A nanobody against an antibiotic biosynthesis monooxygenase

Our target is an antibiotic biosynthesis monooxygenase, or possibly one domain of it, from an Acetobacteraceae bacterium. The binder is a nanobody of 112 residues.

Target sequence: MKQLKSRESLSMSETKIFITATITVEPKMFASLEPVLRDCADLSQKEAACLRYEVGADVQKVGRFVLSEIWENEAGFKAHLATAHFKKLGETLKKLSGVLDVIQTTPFSTMP

Starting nanobody: EVQLVESGGGLVQAGGSLRLSCVASGIGSDLFFMAWYRQPPGNERDWVATIIAGFGFYADSVKGRFTVSRDNAKNTLYLQMNSLEPEDTATYYCWDQFKRIWGQGTLVTVSS

This is the structural model for those sequences.
């Protein structure tokens, strides 16, 4: 049974936002993407609402990257998406014909 | 409180185009993190496209043919579908990721 309490109200706008994203570019575009992606990660980790921002390169597929993110709440994730460093990443992916796939998850250990 | 209503579906010949609309109503709707899904007859719902902060991302099967966009003044999400193929036949749904709500769907039938 899910229960909302006055001192601890669980709403979608107040819960942490867990993001797993993948970025894929042609292998030849790696050098063009990598500095932009590093800059985006560095700046994202400094955002007040950022609880985690980690990027890994897929060891089996050159040009594929996996991002693991946790944001404090919905407002924090929206603020992230409005930053210059996110917009630069988005523009770069468009120029490189890259693919960004974003999945929001609910962690198993998190109460609903 | 937030409602999503799709429209613009119909019968079209292969090679044709359609523009779907998803009108959001209700307090708190901002079209910030939205997606289009489709459910072919007798099959599961498949992801088609996502729009995040004005950037569109696409499934491989529709990339280059479909474009997602939004008009914030009209609270409307669009899916422009070009070069339609019979395999695009499906009921199309819009999805609001933050509110976790679906629209009612609009049927697209592509004849050969």
């Amino acid at each position: 049974m899910k229960q909302l309490k006055s001192r601890e109200s669980l709403s979608m706008s107040e819960t942490k936002i867990f993001i797993t994203a993948t970025i894929t570019v042609e292998p030849k575009m790696f050098a063009s993407l990598e500095p932009v992606l590093r800059d985006c990660a560095d700046l994202s980790q400094k955002e007040a609402a950022c609880l985690r921002y980690e990027v890994g390169a897929d060891v089996q597929k050159v040009g594929r990257f996996v991002l693991s993110e946790i944001w404090e709440n919905e407002a924090g994730f929206k603020a992230h998406l409005a930053t210059a460093h996110f917009k630069k990443l988005g523009e770069t992916l468009k120029k490189l014909s890259g693919v960004l796939d974003v999945i929001q998850t609910t962690p198993f250990s998190t109460m609903p | 409180e937030v409602q999503l209503v799709e429209s613009g579906g119909g019968l079209v010949q292969a090679g044709g185009s359609l523009r779907l609309s998803c009108v959001a109503s209700g307090i708190g709707s901002d079209l910030f993190f939205m997606a289009w899904y489709r459910q072919p007859p007798g099959n599961e719902r498949d992801w088609v496209a996502t729009i995040i902060a004005g950037f569109g991302f696409y499934a491989d099967s529709v990339k280059g043919r479909f474009t997602v966009s939004r008009d914030n003044a009209k609270n409307t999400l669009y899916l422009q579908m070009n070069s339609l193929e019979p395999e695009d036949t499906a009921t199309y749904y819009c999805w609001d990721q933050f509110k976790r709500i679906w629209g009612q769907g609009t049927l697209v039938t592509v004849s050969s």

Numbering runs sequentially along each chain. Every structure and outcome here is computed, not measured.

The nanobody sits across helices and strands of the target. In CDR1, D30 forms a salt bridge with target K78, F32 rests on K78 and L81, and F33 on F77 and V102. In CDR2, I52 meets target L81 and V102, A53 meets L81, F55 lies along F86, K87, G90 and E91, and F57 contacts L100. In CDR3, Q97 hydrogen-bonds to target Q104, while F98 leans on E74, F77 and K78. Each round tests a mutation on the best design so far, which we call the reference.

What is the expected effect on binding of F33->L, in CDR1?

Result: It is expected to enhance binding, and becomes the reference. Leucine only grazes target F77 and V102, where the ring sat firmly, but CDR2 gains contacts: I52 with target L100, and F57 with V99. Perhaps the smaller side chain lets the neighbouring loop settle onto the strand.

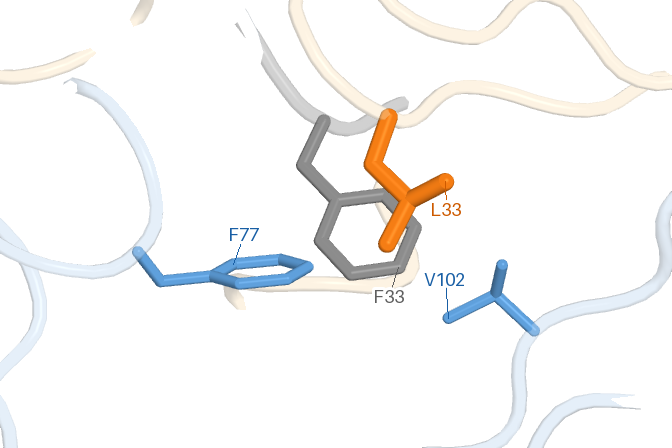
F33->L beside target F77 and V102, with the old side chain gray, the new one orange and target residues blue. The close-ups each come from a single predicted structure, whose polar contacts are dashed; a bond that most other predictions lack is treated as absent in the text.

How should F55->K, in CDR2, rank against the reference?

Result: Far below it in predicted binding. The ring lay along the target helix from F86 to E91, whereas the lysine variant yields no reliable pose. A flexible, charged chain is probably a poor substitute for a flat face, especially near target K87.

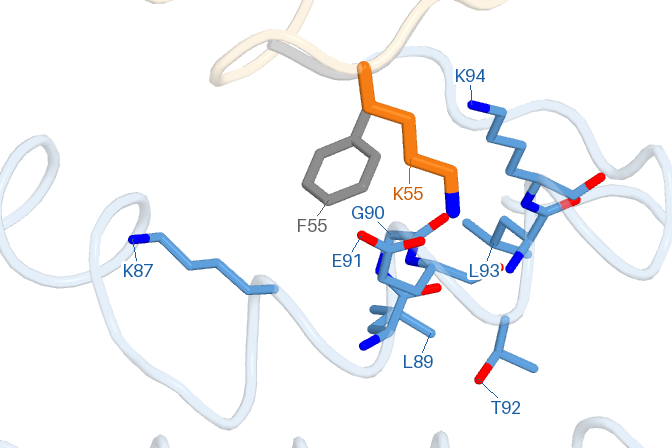
F55->K laid onto the earlier design's pose, with target residues including K87, G90, E91 and K94.

What happens if we go with Q97->F, in CDR3?

Result: Predicted binding improves greatly, and we carry this mutation forward. In the reference, glutamine hydrogen-bonds to the backbone of target V102. Phenylalanine instead presses against V102 and makes a backbone hydrogen bond to Q104, which binder R100 now bonds to as well. The ring seems to cover nonpolar strand surface while leaving polar partners satisfied.

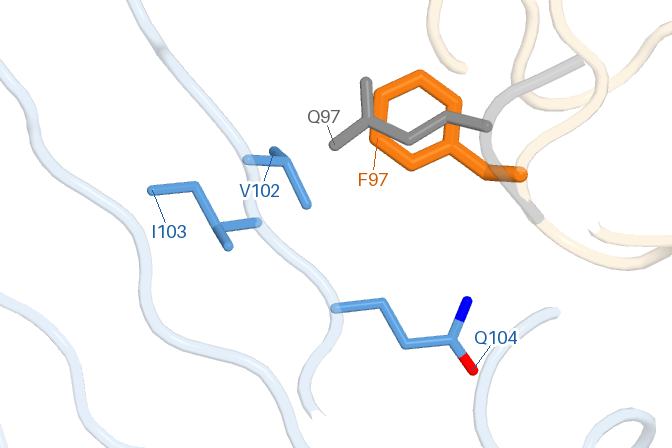
Q97->F beside target V102, I103 and Q104.

What should we expect from S29->A, in CDR1?

Result: No real effect on predicted binding, so the reference stays. Neither residue holds a steady contact with the target. Elsewhere, framework W47 reaches target V99, but F32 loses L81, and like charges approach: binder D30 near target E74, and binder K99 near target K78. These shifts may simply cancel.

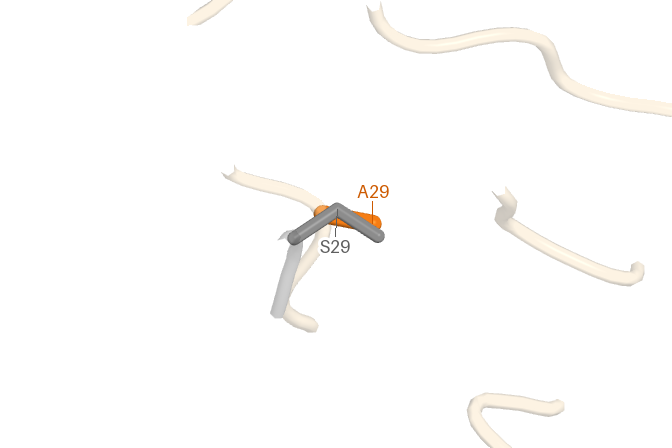
S29->A, with no target residue close enough to be drawn.

Where does I52->P, in CDR2, stand against the reference?

Result: Far below it, by prediction. Isoleucine nestles among target L81, F86 and L100, but with proline the complex cannot be modelled with confidence. Proline has less reach and constrains the backbone, so it may both vacate this hydrophobic patch and distort the loop.

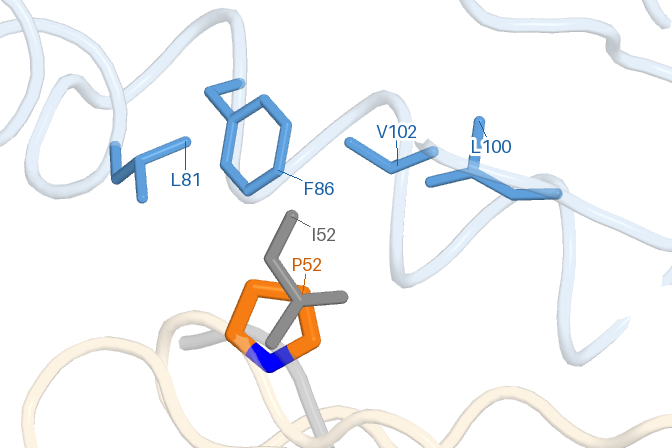
I52->P with target L81, F86, L100 and V102.

And if we try F55->I, in CDR2?

Result: Modelled binding gets weaker. Phenylalanine spans target K87, G90 and E91, while isoleucine keeps only G90, and binder A53 loses F86. Glycine leaves an open patch on a helix, which a flat ring probably covers better than a branched chain.

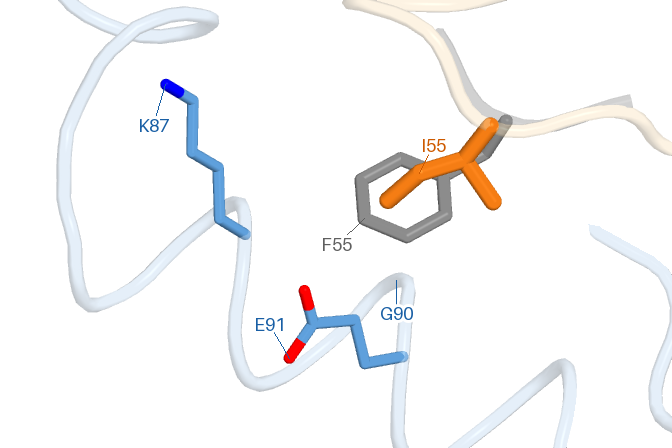
F55->I beside target K87, G90 and E91.

What effect is expected of F55->E, at the same position?

Result: It is expected to diminish binding. Glutamate trades the ring's contacts for a salt bridge with target K94. Binder W47, F57 and K63 pick up contacts, but I52 loses target L100, A53 loses F86 and F57 loses L93. An exposed ion pair apparently cannot repay that hydrophobic packing.

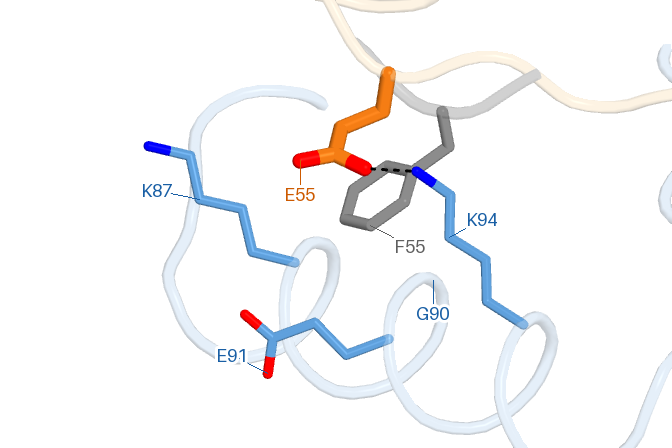
F55->E with target K87, G90, E91 and K94.

How should we rank Y58->W, in CDR2?

Result: Level with the reference in predicted binding, and we keep tyrosine. Either ring only brushes target V99, so the extra bulk seems to find nothing to cover.

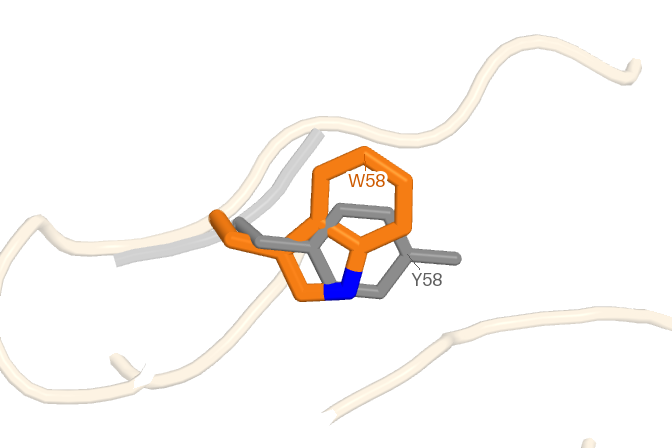
Y58->W, with no target residue near enough to appear.

What happens with F57->E, also in CDR2?

Result: Predicted binding gets much weaker. Phenylalanine sits against target L93, V99 and L100, between helix and strand, and the glutamate variant finds no dependable pose. Placing a charge among these nonpolar side chains would likely cost it water with little in return.

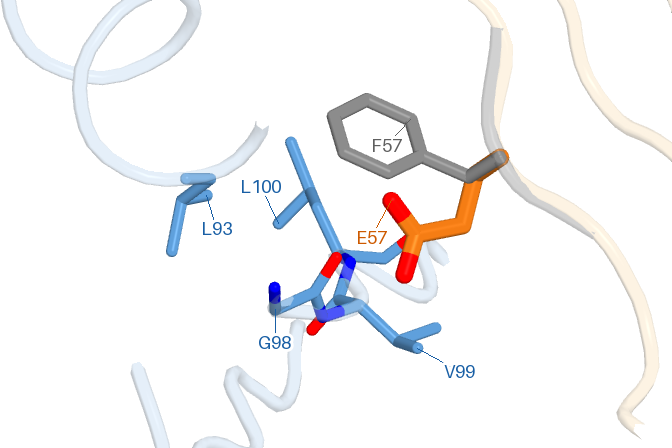
F57->E laid onto the earlier design's pose, with target L93, G98, V99 and L100.

What do we expect from F57->H instead?

Result: It is expected to weaken binding. Histidine keeps target L93 and L100 and adds a hydrogen bond to the L100 backbone, but gives up V99. A smaller, more polar ring seems only a partial replacement.

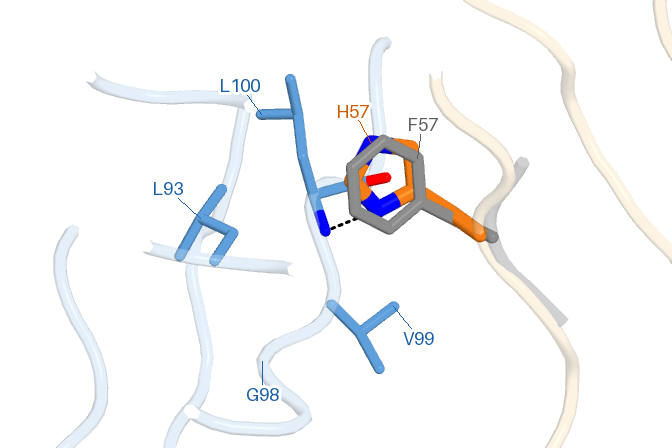
F57->H with target L93, G98, V99 and L100.

Where should F97->L, in CDR3, rank?

Result: Below the reference in modelled binding. Leucine makes only glancing contact with target V102 and Q104, and the hydrogen bond from binder R100 to Q104 disappears. I52 gains target V102 and F98 gains I17, evidently without making up the difference. This suggests that the ring's size and shape matter, beyond its hydrophobicity.

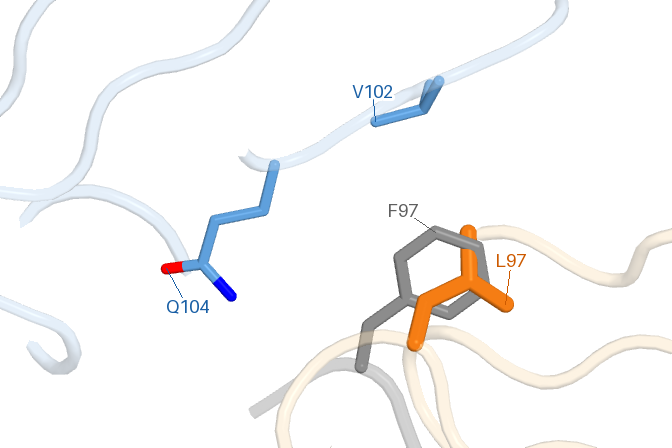
F97->L beside target V102 and Q104.

What if we go with D30->E, in CDR1?

Result: Predicted binding is roughly unchanged, and aspartate stays. Both acids form the salt bridge with target K78, whose flexible side chain can presumably accommodate either length.

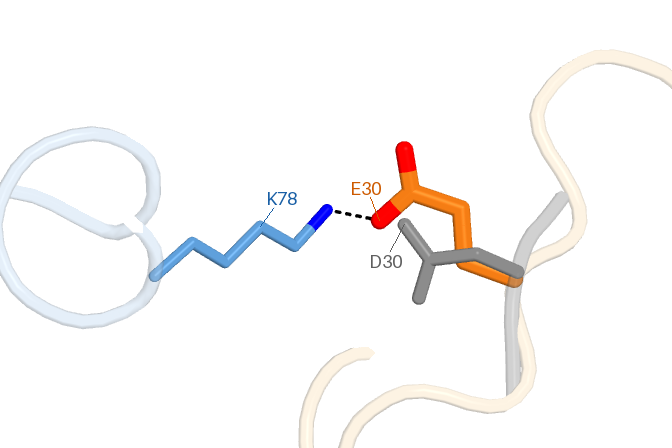
D30->E beside target K78.

What is the expected effect of F32->Y, in the same loop?

Result: Essentially none is predicted, so we keep phenylalanine. Both rings lie on target K78 and L81, and the added hydroxyl finds no evident partner.

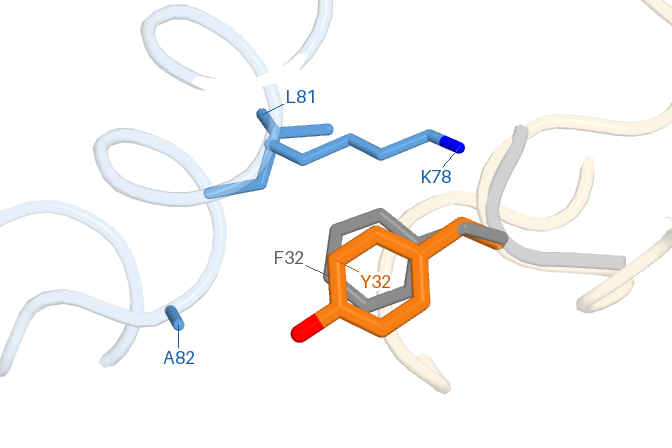
F32->Y with target K78, L81 and A82.

How does F57->W, in CDR2, compare with the reference?

Result: It is predicted to fall far below. Tryptophan retains target V99 and L100 but exchanges L93 for K94, which binder F55 and G56 now contact too. The larger ring may fit poorly near L93, though the contacts alone do not explain so large a drop.

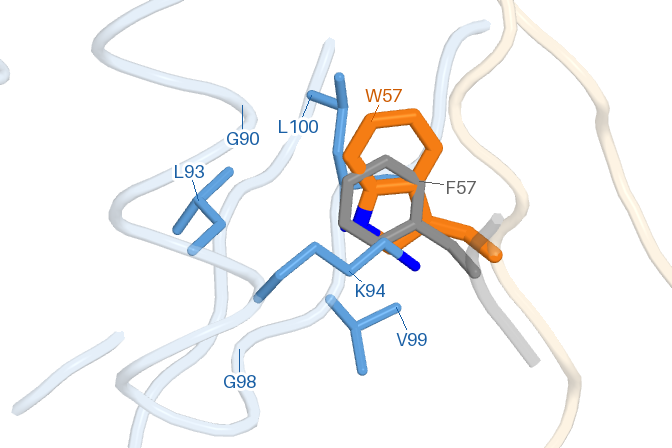
F57->W with target residues including L93, K94, V99 and L100.

What happens if we choose L33->A, in CDR1?

Result: Computed binding gets weaker. Leucine's light touch on target F77 is gone, alanine makes no lasting contact, and binder I52 loses target L100. Smaller is not simply better here; some bulk is probably needed to support the neighbouring packing.

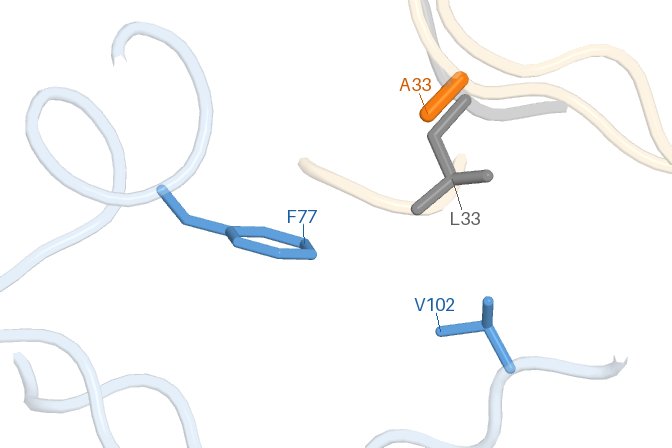
L33->A with target F77 and V102.

And what should we expect from L33->I?

Result: It is expected to enhance binding, and becomes the reference. Where leucine skimmed target F77, isoleucine sits snugly against F77 and L81. Binder I52 gains V102 and F55 gains F86, while A53 loses F86. Since the two side chains are the same size, branching near the backbone is the likely advantage.

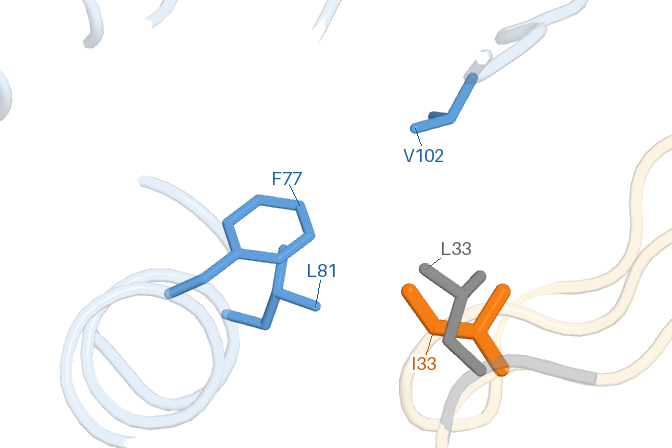
L33->I with target F77, L81 and V102.

How should F57->N, in CDR2, be ranked?

Result: Far below the reference in predicted binding. Asparagine touches target V99 and hydrogen-bonds to the L100 backbone, but loses the ring's packing on L93 and L100. Binder F55 shifts from target F86, K87 and E91 to L93 and K94. As with histidine, a hydrogen bond seems a poor trade for nonpolar contact.

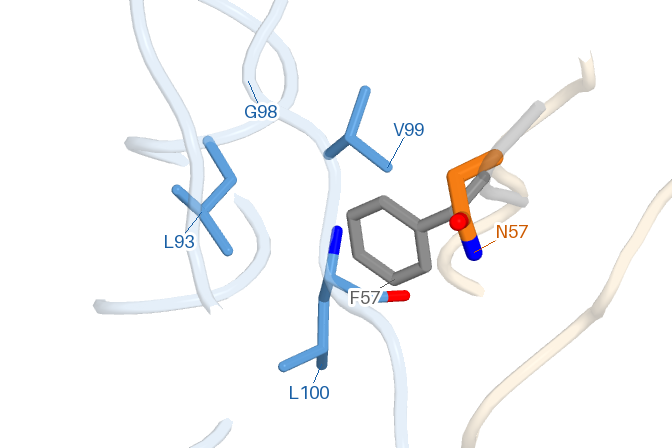
F57->N with target L93, G98, V99 and L100.

The best design overall carries F33->I/Q97->F relative to the start. It is predicted to bind far better, and its interface is modelled with confidence.

Final nanobody: EVQLVESGGGLVQAGGSLRLSCVASGIGSDLFIMAWYRQPPGNERDWVATIIAGFGFYADSVKGRFTVSRDNAKNTLYLQMNSLEPEDTATYYCWDFFKRIWGQGTLVTVSS

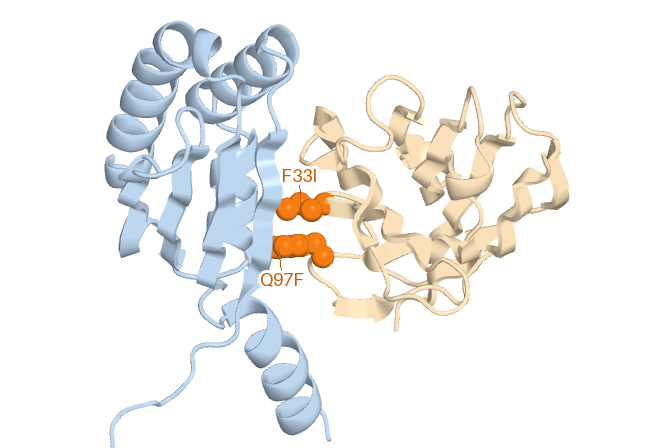
The whole final complex, with the target pale blue, the binder pale orange and the side chains that differ from the start as orange spheres.

So what does this target want? The predictions favor a largely hydrophobic face, closely matched in shape. At binder position 33 they favor isoleucine against target F77 and L81, over leucine, alanine or phenylalanine. At 97 they favor phenylalanine, which in the final model reaches target I19, F77, V102, I103 and Q104. In CDR2 they favor keeping I52 among target L81, F86, L100 and V102, the flat F55 over G90, and F57 against L93, V99 and L100.

Around this core, either acid at binder position 30 pairs with target K78, either phenylalanine or tyrosine serves at 32, and the mutations tried at 29 and 58 make little predicted difference. Binder W47, F98 and R100 also contact the target, but were never varied. The predictions argue against proline at 52, a charged or branched side chain at 55, and a polar or oversized one at 57, even when it brings a new salt bridge or hydrogen bond.